Interviewer: What is the target, and where does the binder sit?

Designer: It is an NAD-binding protein from Faecalibaculum rodentium, or possibly one domain of it. A 74-residue minibinder pairs its first strand with a target strand and lays its second helix against a largely hydrophobic patch alongside. All structures and binding effects here are computed predictions, not measurements.

Interviewer: The target sequence is: MNIVVAGVGKAGHALVRQLDAEGHDVTVIERKSKVLEQTPDYLDVVGLQGSGTDVDVLREARAAKANLVIAATSTDETDIVICLLGRGLGAQRTIARIRNPEFHKSSR

The starting binder is: QNKVLFFDDDGESYYAEVDNDGDDDDDGEVDAIFYDENDNEISKEEMEKWFVRTFGLSPKILLLILKFFASDSQ

Predicted complex (target, then binder):
């Protein structure tokens, strides 16, 4: 399965490690190169520096063929945009973190 | 309180409300309330069945997603 994860941070390494261990193809998008460099080298994952709101970055991450796009950035608006762009490119399923209840109502 | 929205291939969503103040992640559990596409509360077992069927991923991945999204507040 092809999975794109935008906004992994340090907290998301356990998720990415388990996805890789279960045989999925994981691409990570992270804005800060320092965060991306903290991904352990033993993980067989592709790392891209950039924004998940950048269509060219999403295309490079193969979002058009992705089975899943996970958006867990620092803002609700960014997470929603990443999911909408991913689906517009062809991603089958998306997962988003939302902190503000008003965005839950808007996403309906 | 963070929410995790899970969108299927038709754009319909289940979701979880996760509570990071009561988080006890050393046991592999996350305090979460799960809801179906009609906002009806569902059990953890129902959510896991839907997630496995819909996403083709293990229940362990569901738990890790919930932990990831519960822990990232700063």
């Amino acid at each position: 399965m092809n999975i794109v994860v935008a906004g992994v941070g340090k907290a998301g390494h356990a998720l990415v490690r388990q996805l890789d261990a279960e045989g999925h193809d994981v691409t990570v998008i992270e804005r800060k190169s320092k965060v991306l460099e903290q991904t352990p080298d033993y993980l067989d994952v592709v790392g891209l520096q950039g924004s998940g709101t950048d269509v060219d970055v999403l295309r490079e991450a193969r979002a058009a063929k992705a089975n899943l796009v996970i958006a867990a950035t620092s803002t609700d608006e960014t997470d929603i945009v990443i999911c909408l762009l991913g689906r517009g490119l062809g991603a089958q399923r998306t997962i988003a973190r939302i902190r503000n209840p008003e965005f839950h109502k808007s996403s309906r | 309180q963070n929410k995790v929205l899970f969108f299927d291939d038709d754009g319909e969503s289940y979701y979880a409300e996760v509570d990071n103040d009561g988080d006890d992640d050393d046991d592999g559990e996350v305090d979460a309330i799960f809801y179906d596409e009609n906002d009806n509360e569902i059990s953890k077992e129902e959510m896991e069945k839907w997630f496995v069927r819909t996403f083709g991923l293990s229940p362990k991945i569901l738990l890790l997603i919930l932990k990831f999204f519960a822990s990232d507040s700063q």

What about arginine in place of Phe68 and aspartate in place of Ser73?

Designer: Phe68, on the second helix, touches target Val8, Ala11, Gly12, Leu15 and Ala72; Ser73, in the tail, has no steady partner. Affinity is expected to stay about level, so neither is kept. Both new residues hydrogen-bond to target backbone, but repulsion between Arg68 and target Arg97 may offset that.

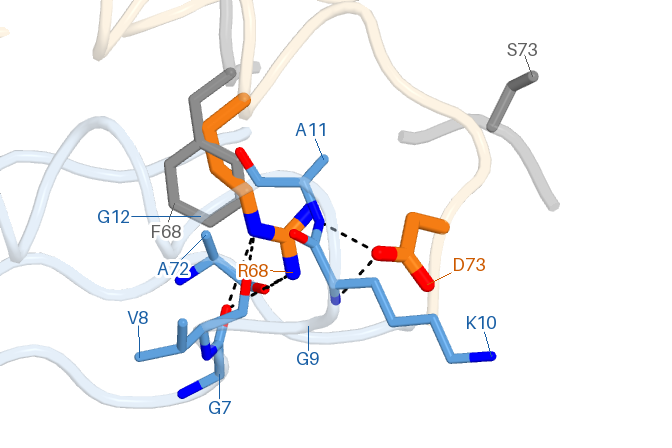
Arginine in place of Phe68 and aspartate in place of Ser73 (old gray, new orange), near target Val8, Lys10 and Ala72 (blue). Throughout, dashed lines are the polar contacts of just the one model drawn; only those that persist from model to model count as bonds in the text.

Interviewer: And phenylalanine in place of Tyr15, with glutamine in place of Leu64?

Designer: Tyr15, on the second strand, meets target His104; Leu64, on the second helix, meets target Ala14, Leu15 and Gln18. Similar affinity is expected, and the start stands. Both positions retain contacts, which may explain the tolerance.

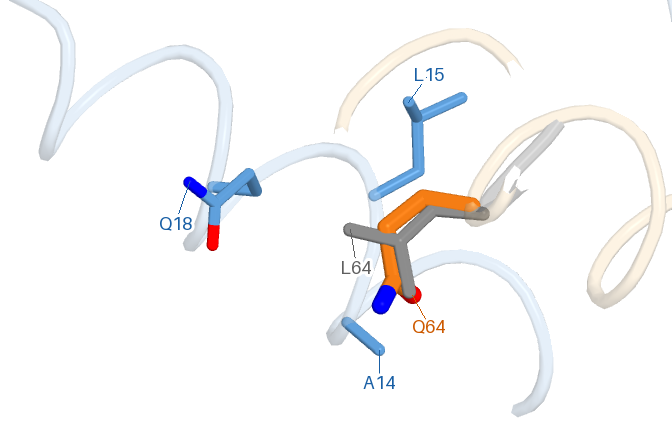
Glutamine in place of Leu64, beside target Ala14, Leu15 and Gln18.

Interviewer: What of glutamate in place of Asp26, arginine in place of Phe68 and methionine in place of Phe69?

Designer: Loop residue Asp26 has no steady contact; both rings touch target Ala72, with Phe69 also reaching target Ile70, Ile95 and Arg97. This mutant is expected to be a stronger binder and becomes the working design. Arg68 hydrogen-bonds to the backbone of target Gly7, Val8 and Ala72, and Met69's backbone bonds to target Arg97. Flexible methionine may help accommodate arginine, though no replacement is isolated.

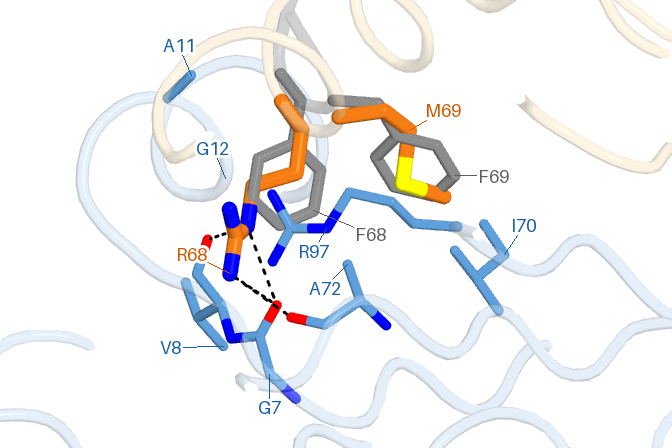
Arginine in place of Phe68 and methionine in place of Phe69, near target Gly7, Ala72 and Arg97.

Interviewer: How about asparagine in place of Phe6, glutamine in place of Arg68 and alanine in place of Ser71?

Designer: Phe6, on the first strand, rests on target Ile95, Arg68 holds those backbone bonds, and Ser71 grazes target Ala11. The set is expected to reduce affinity. Gln68 loses the bonds and the strand pairing slips by one residue; either could be responsible.

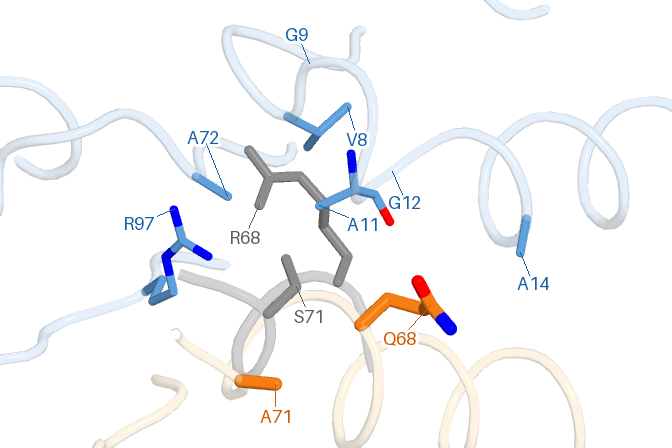
Glutamine in place of Arg68 and alanine in place of Ser71, near target Ala11, Ala14 and Arg97.

Interviewer: Methionine in place of Leu5, and phenylalanine in place of Leu64?

Designer: Leu5 pairs with target Ala96 through its backbone, while Leu64 lies against the target helix. This is expected to be a weaker binder. Met5 adds packing, but binder Ile61 loses target Leu15, perhaps crowded by the neighboring ring.

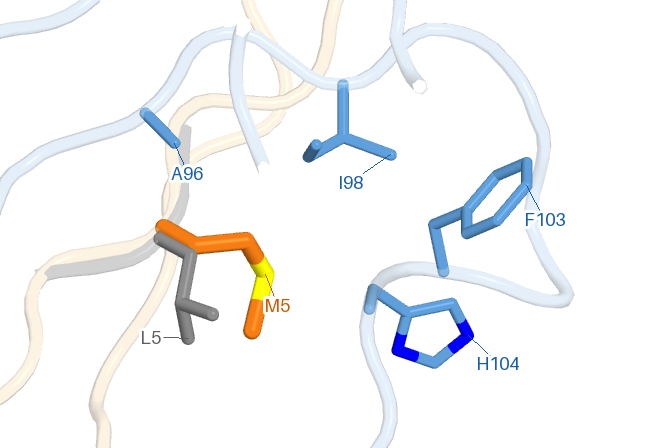
Methionine in place of Leu5, near target Ala96, Ile98 and His104.

Interviewer: Take leucine in place of Val4, glutamate in place of Asp9 and methionine in place of Leu64.

Designer: Val4 brushes the target strand, loop residue Asp9 engages target Arg87 and Gln92, and Leu64 meets the target helix. Together the replacements are expected to reduce affinity. Met64 keeps leucine's partners, while Glu9 takes over binder Asp8's salt bridge to target Arg93, possibly a poorer arrangement.

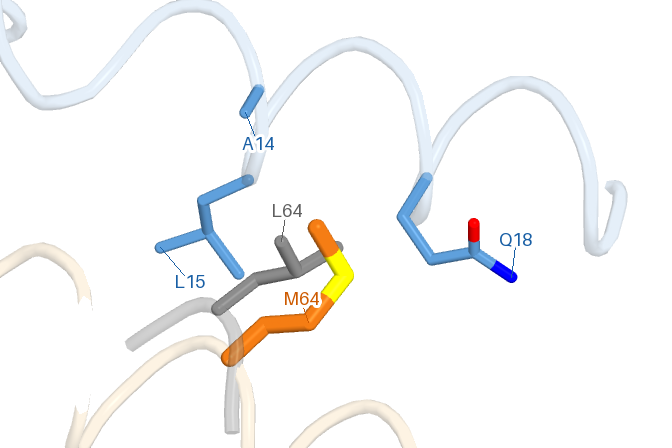
Methionine in place of Leu64, beside target Ala14, Leu15 and Gln18.

Interviewer: What about glutamate in place of Phe55, methionine in place of Leu57 and alanine in place of Lys60?

Designer: Phe55, on the first helix, covers target Leu68, Arg93 and Ile95. Leu57 touches target Met1 and His24, and Lys60 target Gln18. A weaker binder is expected. Glu55 hardly reaches the target and Ala60 has no steady contact; a charge probably suits the ring's greasy site poorly.

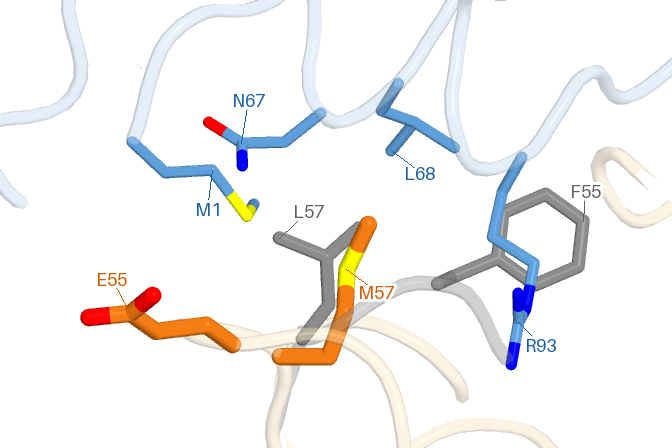
Methionine in place of Leu57 and glutamate in place of Phe55, near target Met1 and Leu68, with the old binder overlaid.

Interviewer: And phenylalanine in place of Tyr15, with arginine in place of Lys67?

Designer: Tyr15 touches target His104; Lys67 has no steady partner. Expected affinity is essentially unchanged, so neither carries forward. Phe15 preserves the contact, suggesting the hydroxyl is dispensable.

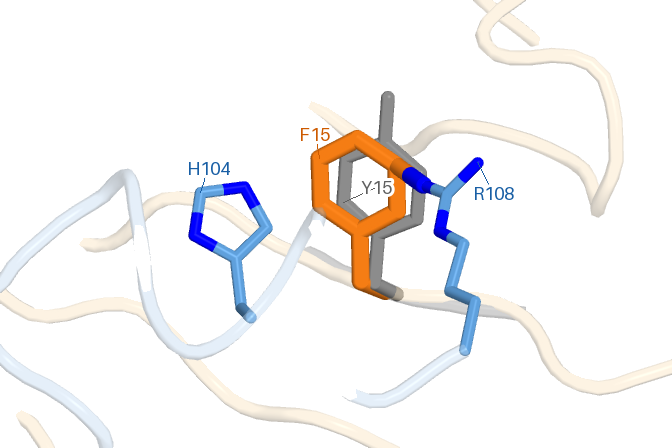
Phenylalanine in place of Tyr15, near target His104 and Arg108.

Interviewer: Glutamine in place of Phe6, and valine in place of Thr54?

Designer: Phe6 sits on target Ile95, and Thr54's backbone bonds to target Arg93. The pair is expected to reduce affinity. Val54 keeps its bond, but the strand slips again, suggesting that Phe6 holds it in register.

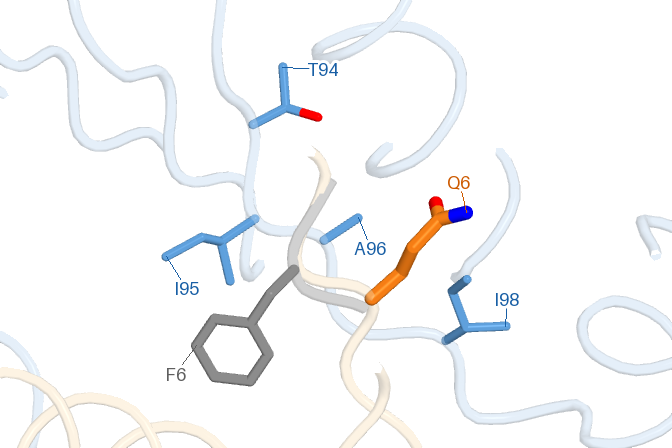
Glutamine in place of Phe6, along target Ile95, Ala96 and Ile98.

Interviewer: Consider serine in place of Val4, arginine in place of Phe6 and arginine in place of Lys60.

Designer: Val4 skims the target strand, Phe6 covers target Ile95, and Lys60 meets target Gln18. This mutant is expected to be a far weaker binder. Arg60 keeps its contact, but the strand shifts, plausibly because arginine, like the amides, cannot replace a hydrophobic anchor.

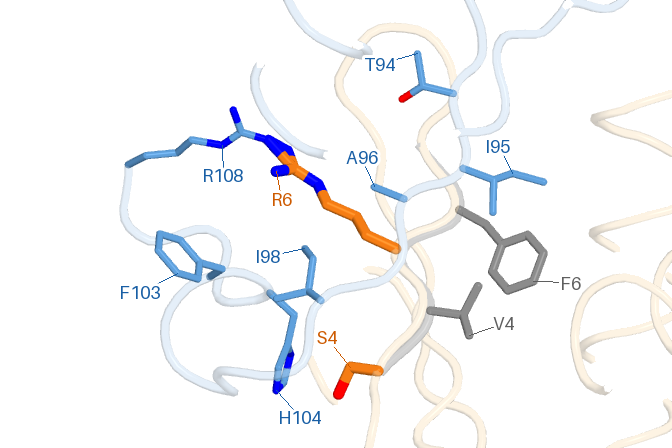
Arginine in place of Phe6 and serine in place of Val4, along target Ile95, Ala96 and Ile98.

Interviewer: What of proline in place of Asn20 and aspartate in place of Ser73?

Designer: Neither loop residue has a steady target contact. The pair is expected to enhance affinity and joins the working design. Asp73 bonds to the backbone of target Lys10 and Ala11, at a helix start, where negative charge is generally favorable. Pro20 may stiffen its loop. Asp73 also appears in an earlier neutral mutant, so credit is uncertain.

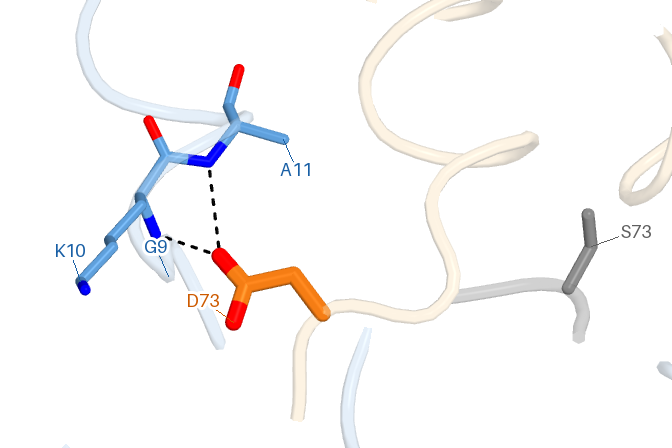
Aspartate in place of Ser73, near target Gly9, Lys10 and Ala11, with the old binder overlaid.

Interviewer: Isoleucine in place of Leu64, with asparagine in place of Arg68?

Designer: Leu64 lines the target helix, and Arg68 bonds to the target's loops. These replacements are expected to reduce affinity sharply. Ile64 keeps the same partners, but Asn68 touches only target Ala11 and is probably too short for arginine's bonds.

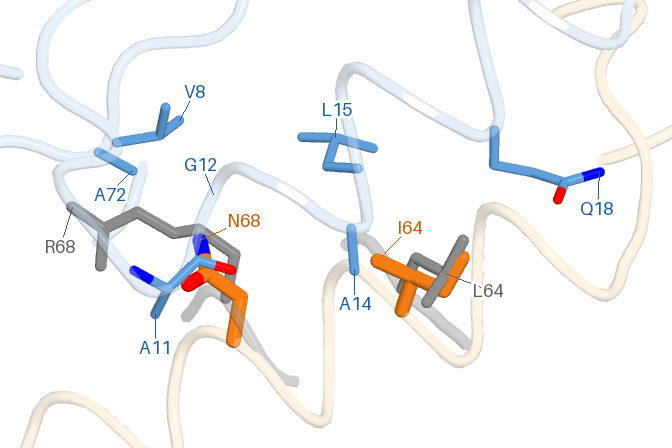
Asparagine in place of Arg68 and isoleucine in place of Leu64, near target Val8, Ala11 and Leu15.

Interviewer: And tyrosine in place of Asp9, with serine in place of Gln74?

Designer: Asp9 pairs with target Gln92, while Gln74 grazes target Ser74. A much weaker binder is expected. Binder Ser74 bonds to target Lys32, and Tyr9 reaches target Ile80, Ala96 and Ile98. That may distort the acidic loop, since binder Asp10 loses its salt bridge.

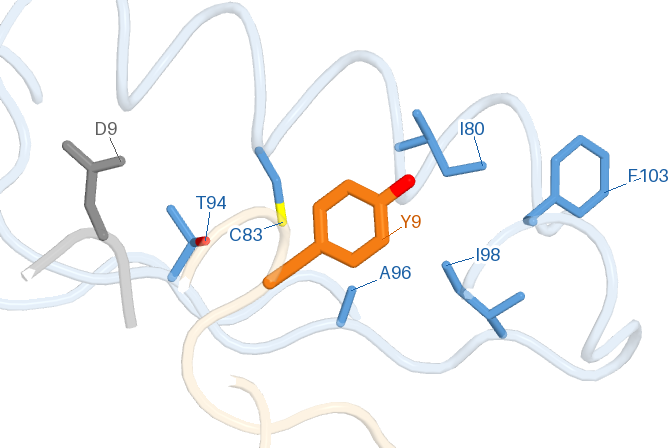
Tyrosine in place of Asp9, near target Ile80, Ala96 and Ile98, with the old binder overlaid.

Interviewer: How about histidine in place of Phe55, valine in place of Ile61 and glutamine in place of Leu64?

Designer: Phe55 covers target Leu68, Arg93 and Ile95; Ile61 spans target Leu15, Gln18, Leu19 and Glu22, sharing that helix with Leu64. The combination is expected to reduce affinity. His55 loses target Leu68 and Val61 keeps only target Leu19, so thinner hydrophobic packing is a likely cause.

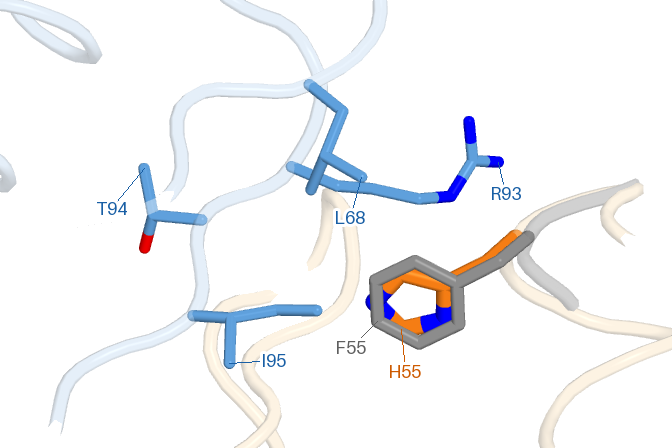
Histidine in place of Phe55, near target Leu68, Arg93 and Ile95.

Interviewer: Alanine in place of Gly28, and phenylalanine in place of Met47?

Designer: Neither Gly28, in a loop, nor Met47, on the first helix, steadily touches the target. The mutant is expected to be a stronger binder, and both are kept. The new residues also lack steady contacts, but binder Glu26 gains a salt bridge to target Arg17, suggesting an indirect effect through the fold.

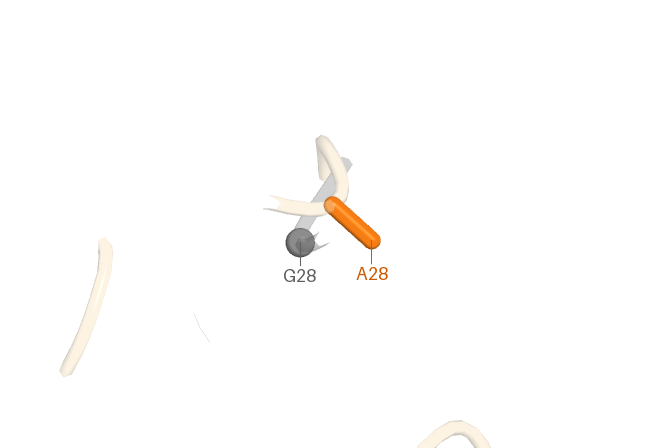
Alanine in place of Gly28, with no target residue close enough to draw.

Interviewer: Take glycine in place of Asn2, glycine in place of Ala28 and phenylalanine in place of Met69.

Designer: Asn2 touches target Arg97, Ala28 has no partner, and Met69 meets target Ala72, Ile95 and Arg97. This is expected to reduce affinity greatly. Phe69 keeps those contacts, but Gly2 makes almost none. Two added glycines may loosen the binder, though the cause is unresolved.

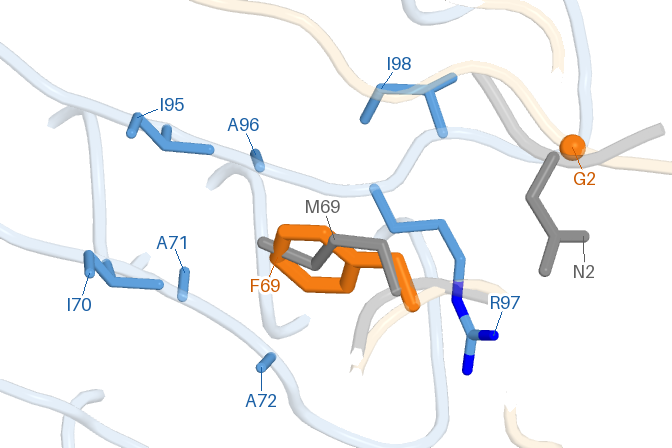
Phenylalanine in place of Met69 and glycine in place of Asn2, near target Ala72, Ile95 and Arg97.

Interviewer: What about glycine in place of Asp10 and arginine in place of Lys60?

Designer: Asp10 bridges to target Arg93, and Lys60 touches target Gln18. Comparable affinity is expected, and the working design stays. Arg60 keeps its contact; the lost bridge may matter little because binder Asp8 engages the same arginine.

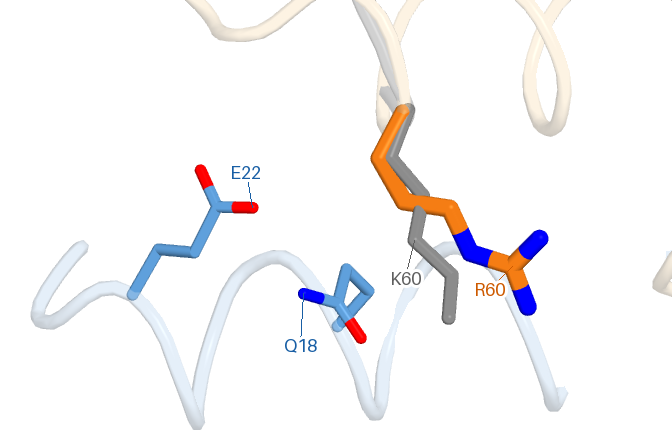
Arginine in place of Lys60, near target Gln18 and Glu22.

Interviewer: And leucine in place of both Ile61 and Met69?

Designer: Ile61 grips the target helix, while Met69 touches target Ala72, Ile95 and Arg97. The mutant is expected to be a far weaker binder. Leu61 loses target Leu15 and Leu69 loses target Ile95, suggesting that shape matters as well as hydrophobicity.

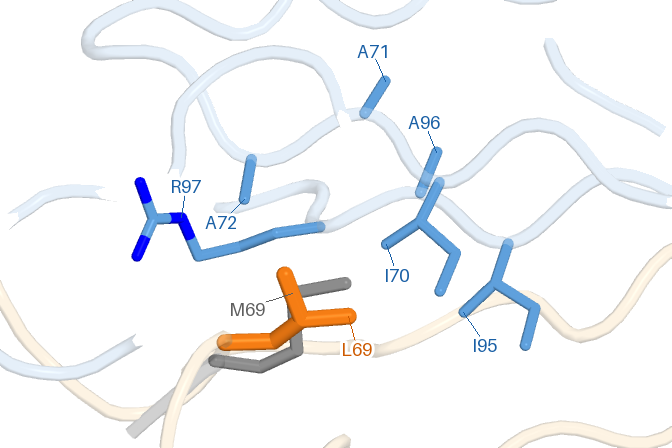
Leucine in place of Met69, near target Ala72, Ile95 and Arg97.

Interviewer: Which design comes out best overall?

Designer: The one carrying Pro20, Glu26, Ala28, Phe47, Arg68, Met69 and Asp73. Its interface is confidently predicted, and it is expected to be a far stronger binder than the start.

Its sequence is: QNKVLFFDDDGESYYAEVDPDGDDDEDAEVDAIFYDENDNEISKEEFEKWFVRTFGLSPKILLLILKRMASDDQ

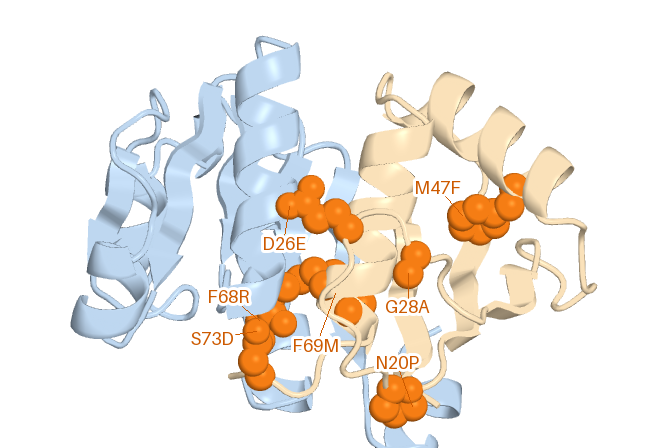
The final complex, target pale blue and binder pale orange, with side chains that differ from the start as orange spheres.

Interviewer: So what does this target want from a binder?

Designer: Replacements come in groups, so individual roles are inferred. The predictions favor a paired strand anchored by binder Phe6, with Phe55, branched Ile61 and flexible Met69 covering the hydrophobic patch. They favor long Arg68 and acidic Asp73 for bonding to target backbone, and acids at binder positions 8 and 26 facing target arginines. Pro20, Ala28 and Phe47 may support the fold.

They disfavor mutants with polar residues at binder positions 6 or 55, shorter amides at 68, tyrosine at 9, glycines at 2 and 28, or leucines at 61 and 69.